Q: The target is a phage protein from Enterobacterales: MTENEWLDGLRGLPDEAILKLHFSLQEKIKKHYKMRDKANNLNKAIEYCKQQIALSPLAISALKRNQAMYNDGEFFAPSHYGYKQYSVILKKKKDLDELDRIKKKMINEGWRIS

The starting nanobody is: DVQLVESGGGLVQPGGSLRLSCAASESIVSNSPMAWYRQGPGEQRELVAVIFLFDVPYYADSVKGRFTISRDNAKNMVYLLMSNLRPEDTAVYYCNRVNREPWGQGTQVTVSS

Predicted complex (target, then binder):
């Protein structure tokens, strides 16, 4: 299944369902990366990072529709945990081409850089 | 083409429980978000629950705490465990790949005293 086909399958869901997945993936990344030196946890953390990044266009759109994310009419962009954690992993692996690609994607989508 | 067969419906008293099953003809359950929808008489089909990849669930507010969605990827099955059933849960229940054709025939759940 392509990323676009996967995203298309989710477009019919309420924003709350999309955000449930977005934040659940963040928690799975944290849990598995903490245990990264045991069993298959690093690979799971990487897989969850990739999935949260693939979801990111739908997640940022859902957040932009939530008035709680605005202060004085300005969208208060949150950080994206999957992008941040995957960047750390890619830097350690010295996969600089993929690192550059995901940093550009994150910025273009409007997530908080810091 | 994918076929989806719902089963496990029936007549139950308020406060009762049922487990619905959904059999898929292809190995799509492991690769797709899967959902349960329901449609009451004269109503539009409404989302009840979703199970995403990695077993992340989502529930409509009306069923939170009472319904549990799950899946068995090896058997290509999706389940909906319904507890503490209420008359307003009466509907035909459908499983689906999140609002995609084709739809199955559904399974009737009737909650009546």
């Amino acid at each position: 299944m392509t990323e676009n086909e996967w995203l298309d399958g989710l477009r019919g869901l309420p924003d709350e369902a999309i955000l449930k997945l977005h934040f659940s993936l963040q928690e799975k990344i944290k849990k598995h990366y903490k245990m990264r030196d045991k069993a298959n946890n690093l690979n799971k953390a990487i897989e969850y990072c990739k999935q949260q990044i693939a979801l990111s266009p739908l997640a940022i759109s859902a957040l932009k529709r939530n008035q709680a994310m605005y202060n004085d009419g300005e969208f208060f962009a949150p950080s994206h945990y999957g992008y941040k954690q995957y960047s750390v992993i890619l830097k350690k692996k010295k996969d600089l081409d993929e690192l550059d690609r995901i940093k550009k994607k994150m910025i273009n989508e409007g997530w908080r850089i810091s | 083409d994918v076929q989806l067969v719902e089963s496990g419906g029936g007549l139950v008293q308020p406060g009762g429980s049922l487990r619905l099953s959904c059999a898929a003809s292809e190995s799509i359950v492991s690769n797709s978000p899967m959902a349960w929808y329901r449609q009451g008489p004269g109503e539009q089909r409404e989302l009840v629950a979703v199970i995403f990849l990695f077993d992340v669930p989502y529930y409509a507010d009306s069923v939170k705490g009472r319904f549990t969605i799950s899946r068995d990827n090896a058997k290509n099955m999706v389940y909906l465990l319904m507890s503490n059933l209420r008359p307003e849960d009466t509907a035909v229940y459908y499983c689906n790949r999140v609002n995609r054709e084709p739809w199955g025939q559904g399974t009737q759940v009737t909650v009546s005293s």

A: Every structure and outcome here is a computational prediction, not an assay result.

Q: Numbering sequentially along each chain, binder Ser32 in CDR1 grazes target Met1. Which way, if any, does Ser32Thr move binding?

A: No real change is predicted. Thr32 keeps no steady target contact. Elsewhere, binder Lys64 gains a salt bridge to target Glu16, while binder Asp61 brings a like charge near it. The parent sequence stays.

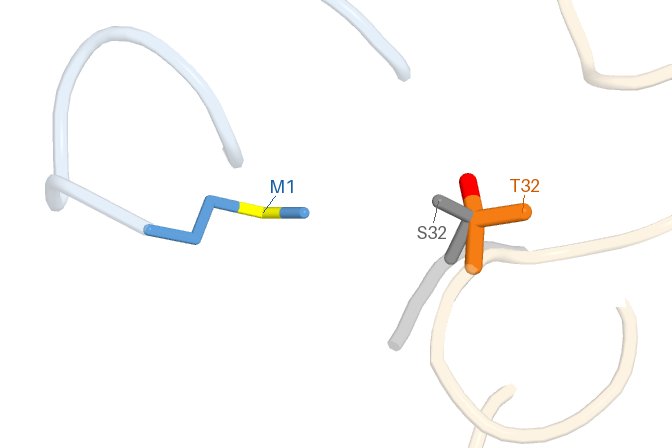
Ser32Thr beside target Met1, with the old side chain gray, the new one orange and the target blue. The close-ups each come from a single predicted structure, whose polar contacts are dashed; a bond that most other predictions lack is treated as absent in the text.

Q: Binder Phe52 in CDR2 rests against target Leu10, Leu13, Ala17 and Leu21. Should Phe52Met go into affinity maturation?

A: No; it is predicted to undermine binding. Met52 loses target Leu10, and two neighbouring contacts go too, although binder Pro57 gains a backbone hydrogen bond to target Lys20. A flexible chain probably covers this hydrophobic patch less well than a ring.

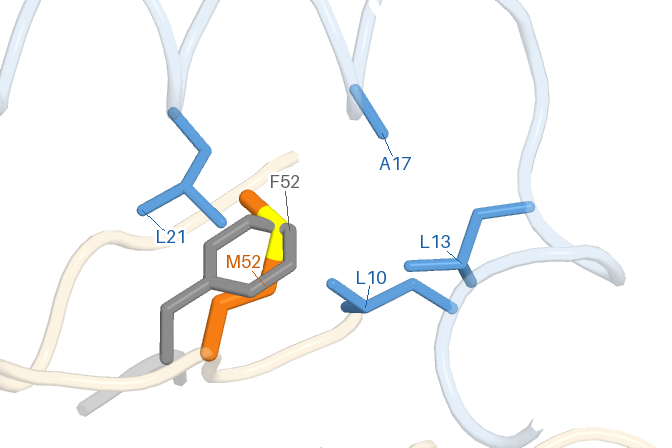
Phe52Met with target Leu10, Leu13, Ala17 and Leu21.

Q: How does binding shift, if at all, with Phe52Trp on that same patch?

A: It shifts sharply downward in the prediction, and no reliable binding arrangement emerges. The larger ring may not fit where phenylalanine does.

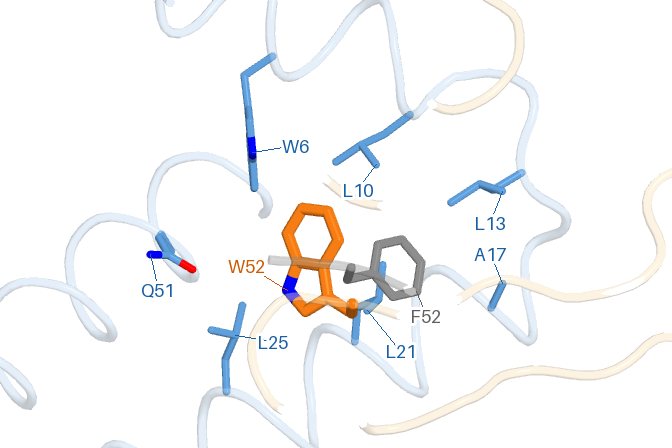
Phe52Trp among target residues including Leu10, Leu13, Ala17 and Leu21.

Q: Binder Pro33 in CDR1 touches target Leu10, and binder Phe54 in CDR2 meets target Leu25, Lys28, Glu47, Tyr48 and Gln51. Does Pro33Ile with Phe54Trp raise, lower or preserve binding?

A: It greatly lowers predicted binding. Ile33 keeps target Leu10, Trp54 trades target Glu47 for Trp6, and binder Val56 loses target Leu21. Extra bulk or the loss of proline's rigidity could be responsible.

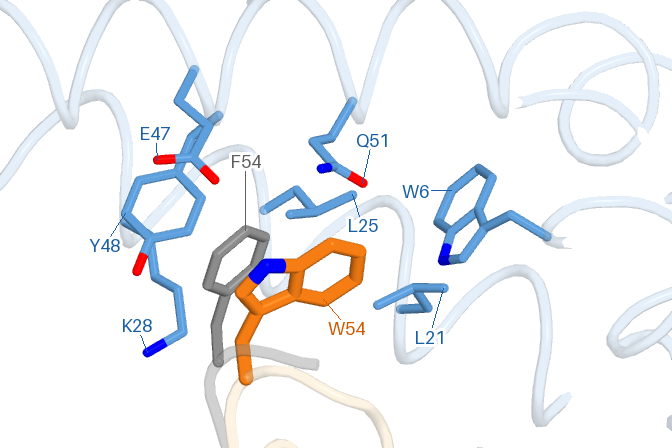
Phe54Trp among target residues including Trp6, Leu25, Lys28 and Tyr48.

Q: Binder Val98 in CDR3 contacts target Leu13. Which direction does binding take when Val98Trp accompanies Phe54Trp?

A: Modelled binding deteriorates severely, with no dependable placement of the nanobody. Two enlarged side chains may crowd the interface, but neither is tested alone.

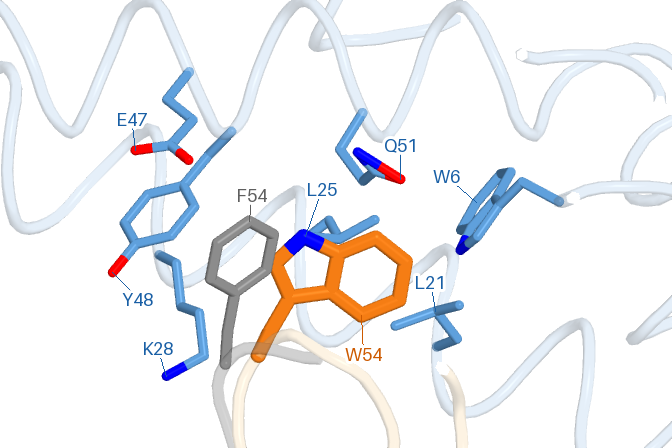
Phe54Trp laid onto the parent's pose, near target Leu25, Lys28 and Tyr48.

Q: Should Phe54Ile, replacing that same ring beside target Leu25 and Tyr48, go forward?

A: Yes; it is expected to boost binding, and this mutant becomes the parent sequence. Ile54 keeps target Leu25, Lys28 and Tyr48, drops Glu47 and Gln51, and picks up Leu21, which binder Val56 gives up. A compact, branched side chain seems to suit these leucines better.

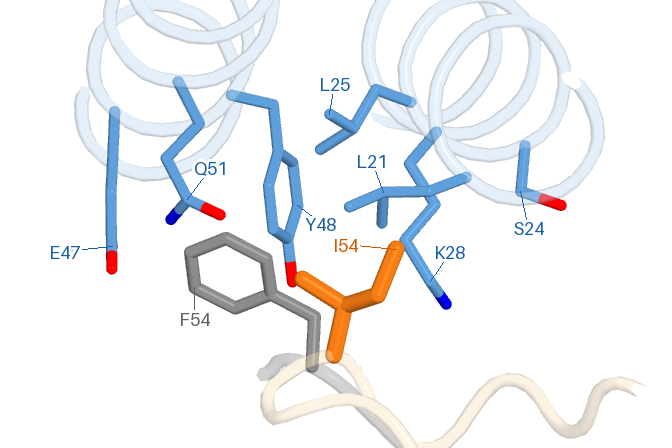
Phe54Ile among target residues including Leu21, Leu25, Lys28 and Tyr48.

Q: In CDR2, binder Leu53 brushes target Trp6, and binder Val56 lies against target Lys20 and Ser24. How does binding shift with Leu53Pro plus Val56Ser?

A: Computed binding shifts downward. Pro53 has no lasting contact, while Ser56 hydrogen-bonds to target Ser24 but loses valine's packing. That bond may not repay the loss, or proline may distort the loop.

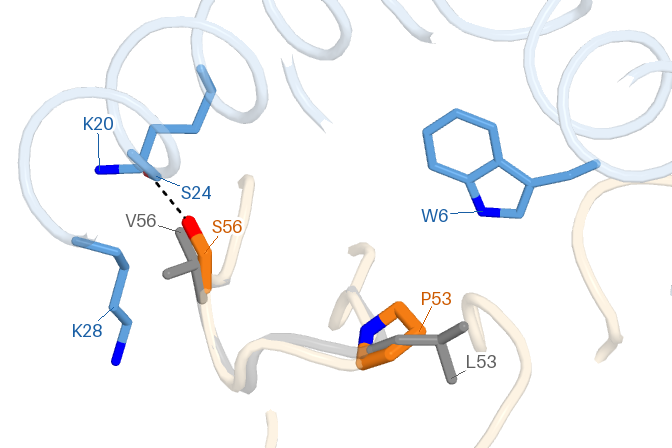
Val56Ser and Leu53Pro with target Trp6, Lys20, Ser24 and Lys28.

Q: Binder Tyr58 in CDR2 covers target Pro14, Glu16, Ala17 and Lys20, while binder Val98 meets target Leu13. Consider Tyr58Asp with Val98Pro: is binding raised, lowered or preserved?

A: Lowered, by prediction, despite some new contacts elsewhere. Pro98 still meets target Leu13. Asp58 keeps target Ala17 and Lys20, but loses Pro14 and sets a negative charge near Glu16. Repulsion and lost ring surface are plausible causes, though the proline may contribute.

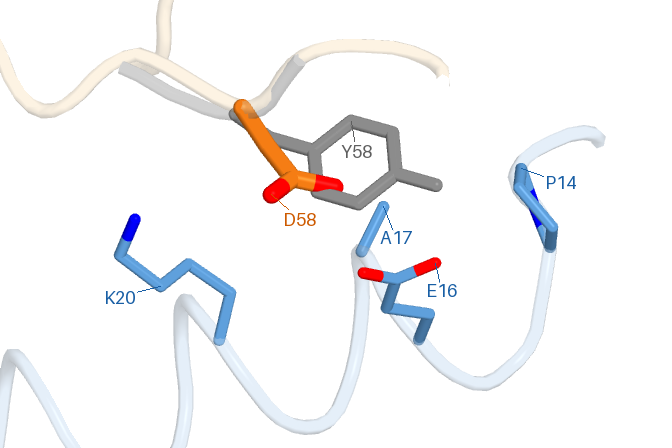
Tyr58Asp with target Pro14, Glu16, Ala17 and Lys20.

Q: At those same positions, which way does Tyr58Arg with Val98Ile take binding?

A: Predicted binding deteriorates greatly, leaving no trustworthy complex to inspect. Offering target Glu16 a positive charge apparently isn't enough, at least in this pairing.

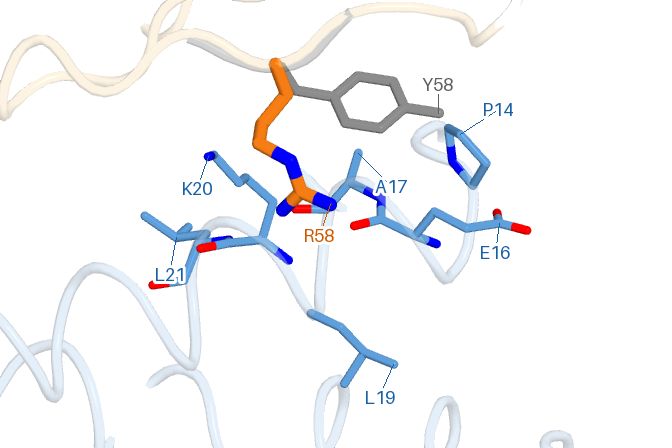
Tyr58Arg laid onto the parent's pose, near target Pro14, Glu16, Ala17 and Lys20.

Q: Binder Pro57 in CDR2 only skims target Lys20. Does Pro57Ala belong in affinity maturation?

A: It's optional; modelled binding seems unaffected. Ala57 makes the same marginal contact, suggesting this side chain contributes little. The parent sequence keeps proline.

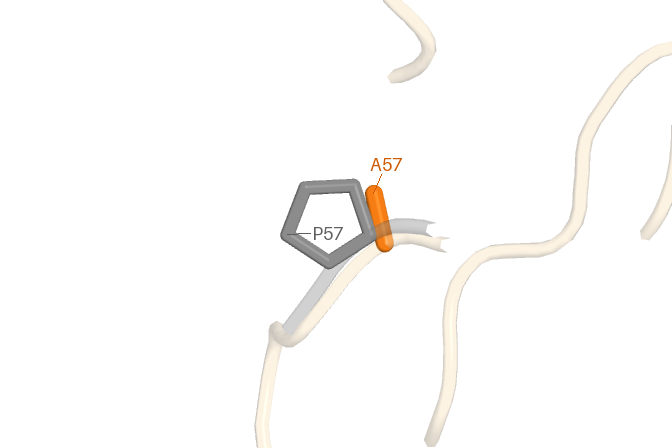
Pro57Ala, with no target residue close enough to draw.

Q: How does binding shift with Tyr58Gln alone, replacing the ring over target Pro14, Glu16, Ala17 and Lys20?

A: It is predicted to shift far downward, and the nanobody finds no convincing position. This single mutation suggests that a flexible polar chain cannot replace the broad aromatic face.

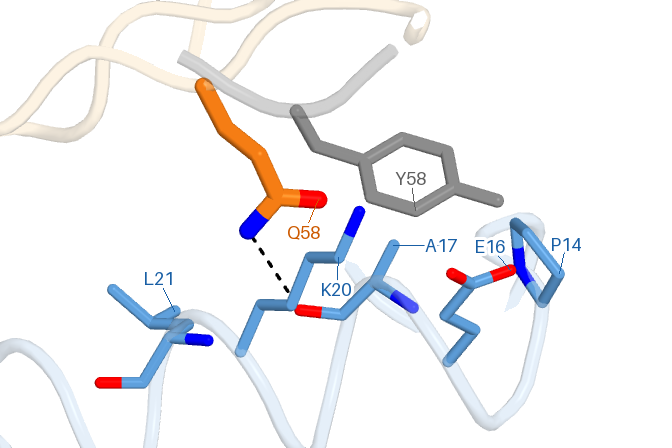
Tyr58Gln with target Pro14, Glu16, Ala17, Lys20 and Leu21.

Q: Consider Pro57Leu with Tyr58Ile, changing both of those neighbours of target Lys20. Do they raise, lower or preserve binding?

A: They lower computed binding steeply, and the complex is too uncertain to assign contacts. Losing the ring is again a likely reason, though Leu57 could share the blame.

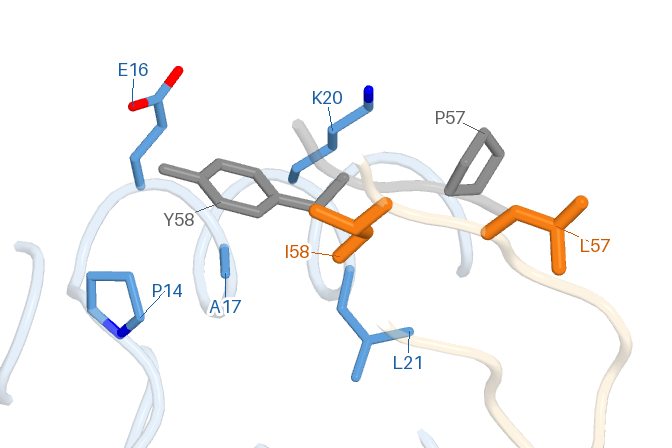
Tyr58Ile and Pro57Leu with target Pro14, Glu16, Ala17, Lys20 and Leu21.

Q: Binder Ser32 now has no stable contact, and binder Tyr58 covers its usual patch. What is the direction of any change for Ser32Asn with Tyr58Trp?

A: Predicted binding improves, and both mutations enter the parent sequence. Asn32 makes no steady contact, while Trp58 lies over target Pro14, Glu16, Ala17 and Lys20. The wider ring probably covers that surface more fully, although no mutant separates the two effects.

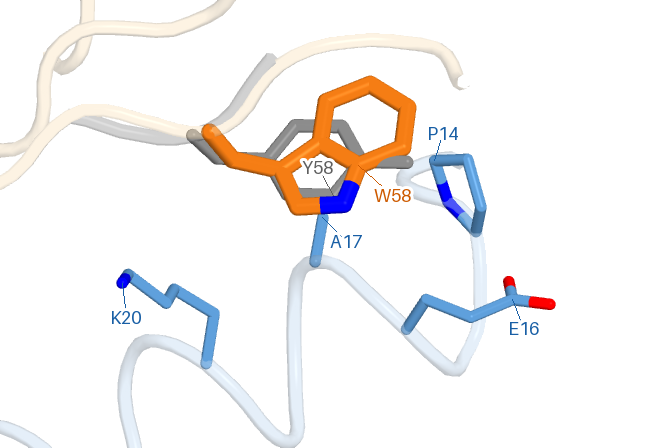
Tyr58Trp with target Pro14, Glu16, Ala17 and Lys20.

Q: Binder Phe52 still meets target Leu10, Leu13, Ala17 and Leu21. Should Phe52Pro be taken forward?

A: No; it is expected to undermine binding badly. Pro52 retains only target Leu21. Binder Val50 and Leu53 gain contacts with target Leu13 and Met1 respectively, but these apparently cannot make up for the missing ring.

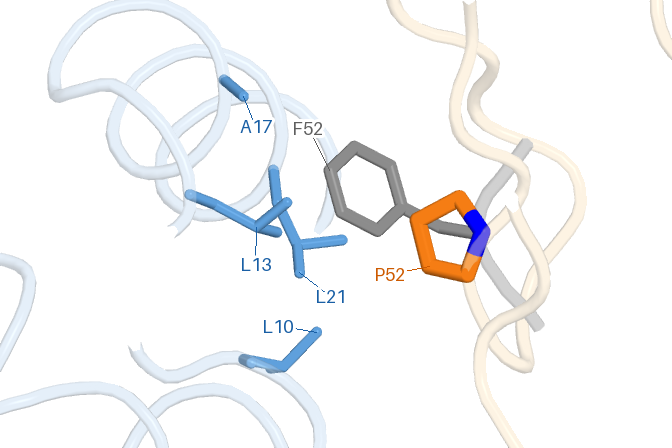
Phe52Pro with target Leu10, Leu13, Ala17 and Leu21.

Q: Binder Val56 sits against target Lys20 and Ser24. Does binding shift with Val56Pro?

A: It shifts strongly downward in the model. Pro56 keeps target Lys20 but loses Ser24. That small loss hardly explains the drop, so proline may also strain the CDR2 backbone.

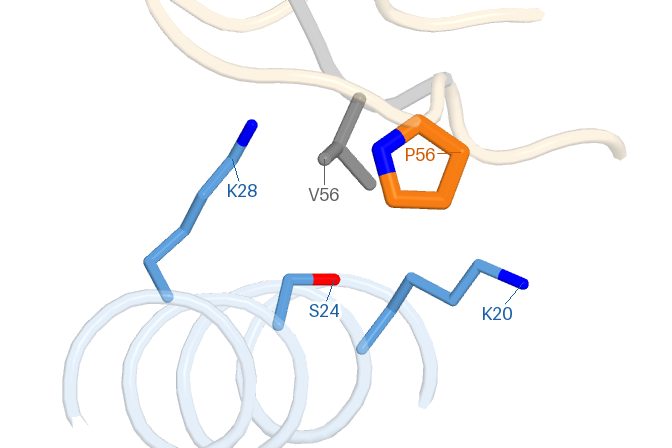
Val56Pro with target Lys20, Ser24 and Lys28.

Q: Binder Asn31 in CDR1 just reaches target Met1. Does Asn31His raise, lower or preserve binding?

A: It roughly preserves predicted binding. His31 touches target Met1 just as faintly, probably too little to matter. The parent sequence is unchanged.

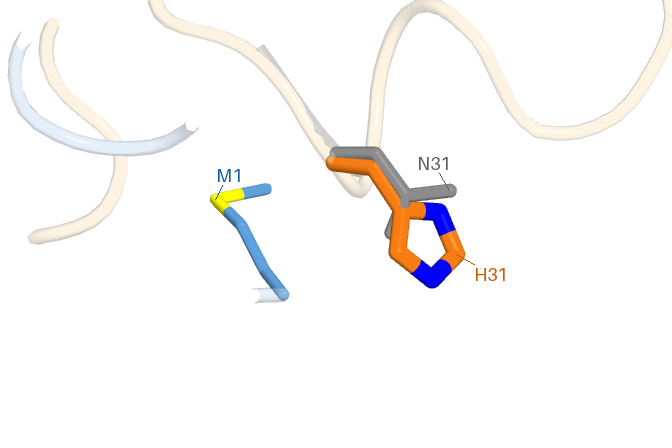
Asn31His beside target Met1.

Q: Which design comes out best overall?

A: The one carrying Ser32Asn, Phe54Ile and Tyr58Trp, which is predicted to bind far better than the start, with a confidently modelled interface.

Its sequence is: DVQLVESGGGLVQPGGSLRLSCAASESIVSNNPMAWYRQGPGEQRELVAVIFLIDVPWYADSVKGRFTISRDNAKNMVYLLMSNLRPEDTAVYYCNRVNREPWGQGTQVTVSS

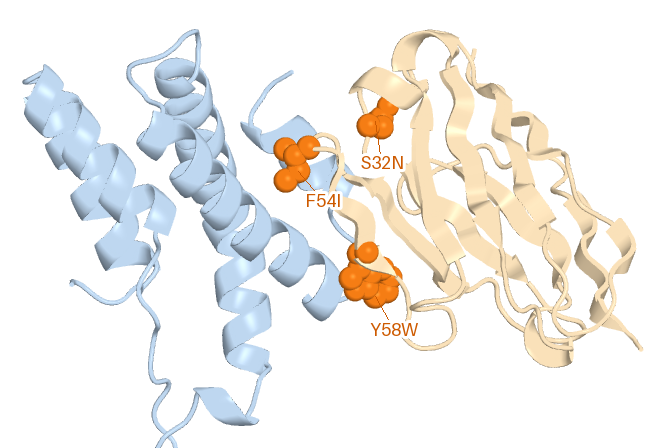
The final complex, with the target pale blue, the binder pale orange and side chains that differ from the start as orange spheres.

Q: What does this target want from a binder?

A: The predictions favor hydrophobic CDR2 side chains fitted to the target's helices. Binder position 52 does best as phenylalanine, against target Leu10, Leu13, Ala17 and Leu21. Position 54 prefers compact isoleucine beside target Leu21, Leu25 and Tyr48, and valine suits position 56, against target Lys20 and Ser24. Position 58 appears to need an aromatic ring over target Pro14, Glu16, Ala17 and Lys20, with tryptophan in the best design. Binder Pro33, Leu47 and Val98 add contacts with target Leu10, Pro14 and Leu13 respectively, while the single mutations at binder positions 31, 32 and 57 matter little.

On the binder, the predictions argue against methionine, tryptophan or proline at 52, proline at 56, and giving up the ring at 58. Tryptophan at 54, serine at 56 and replacements at 33, 53 and 98 also look risky, though that evidence comes only from paired mutations.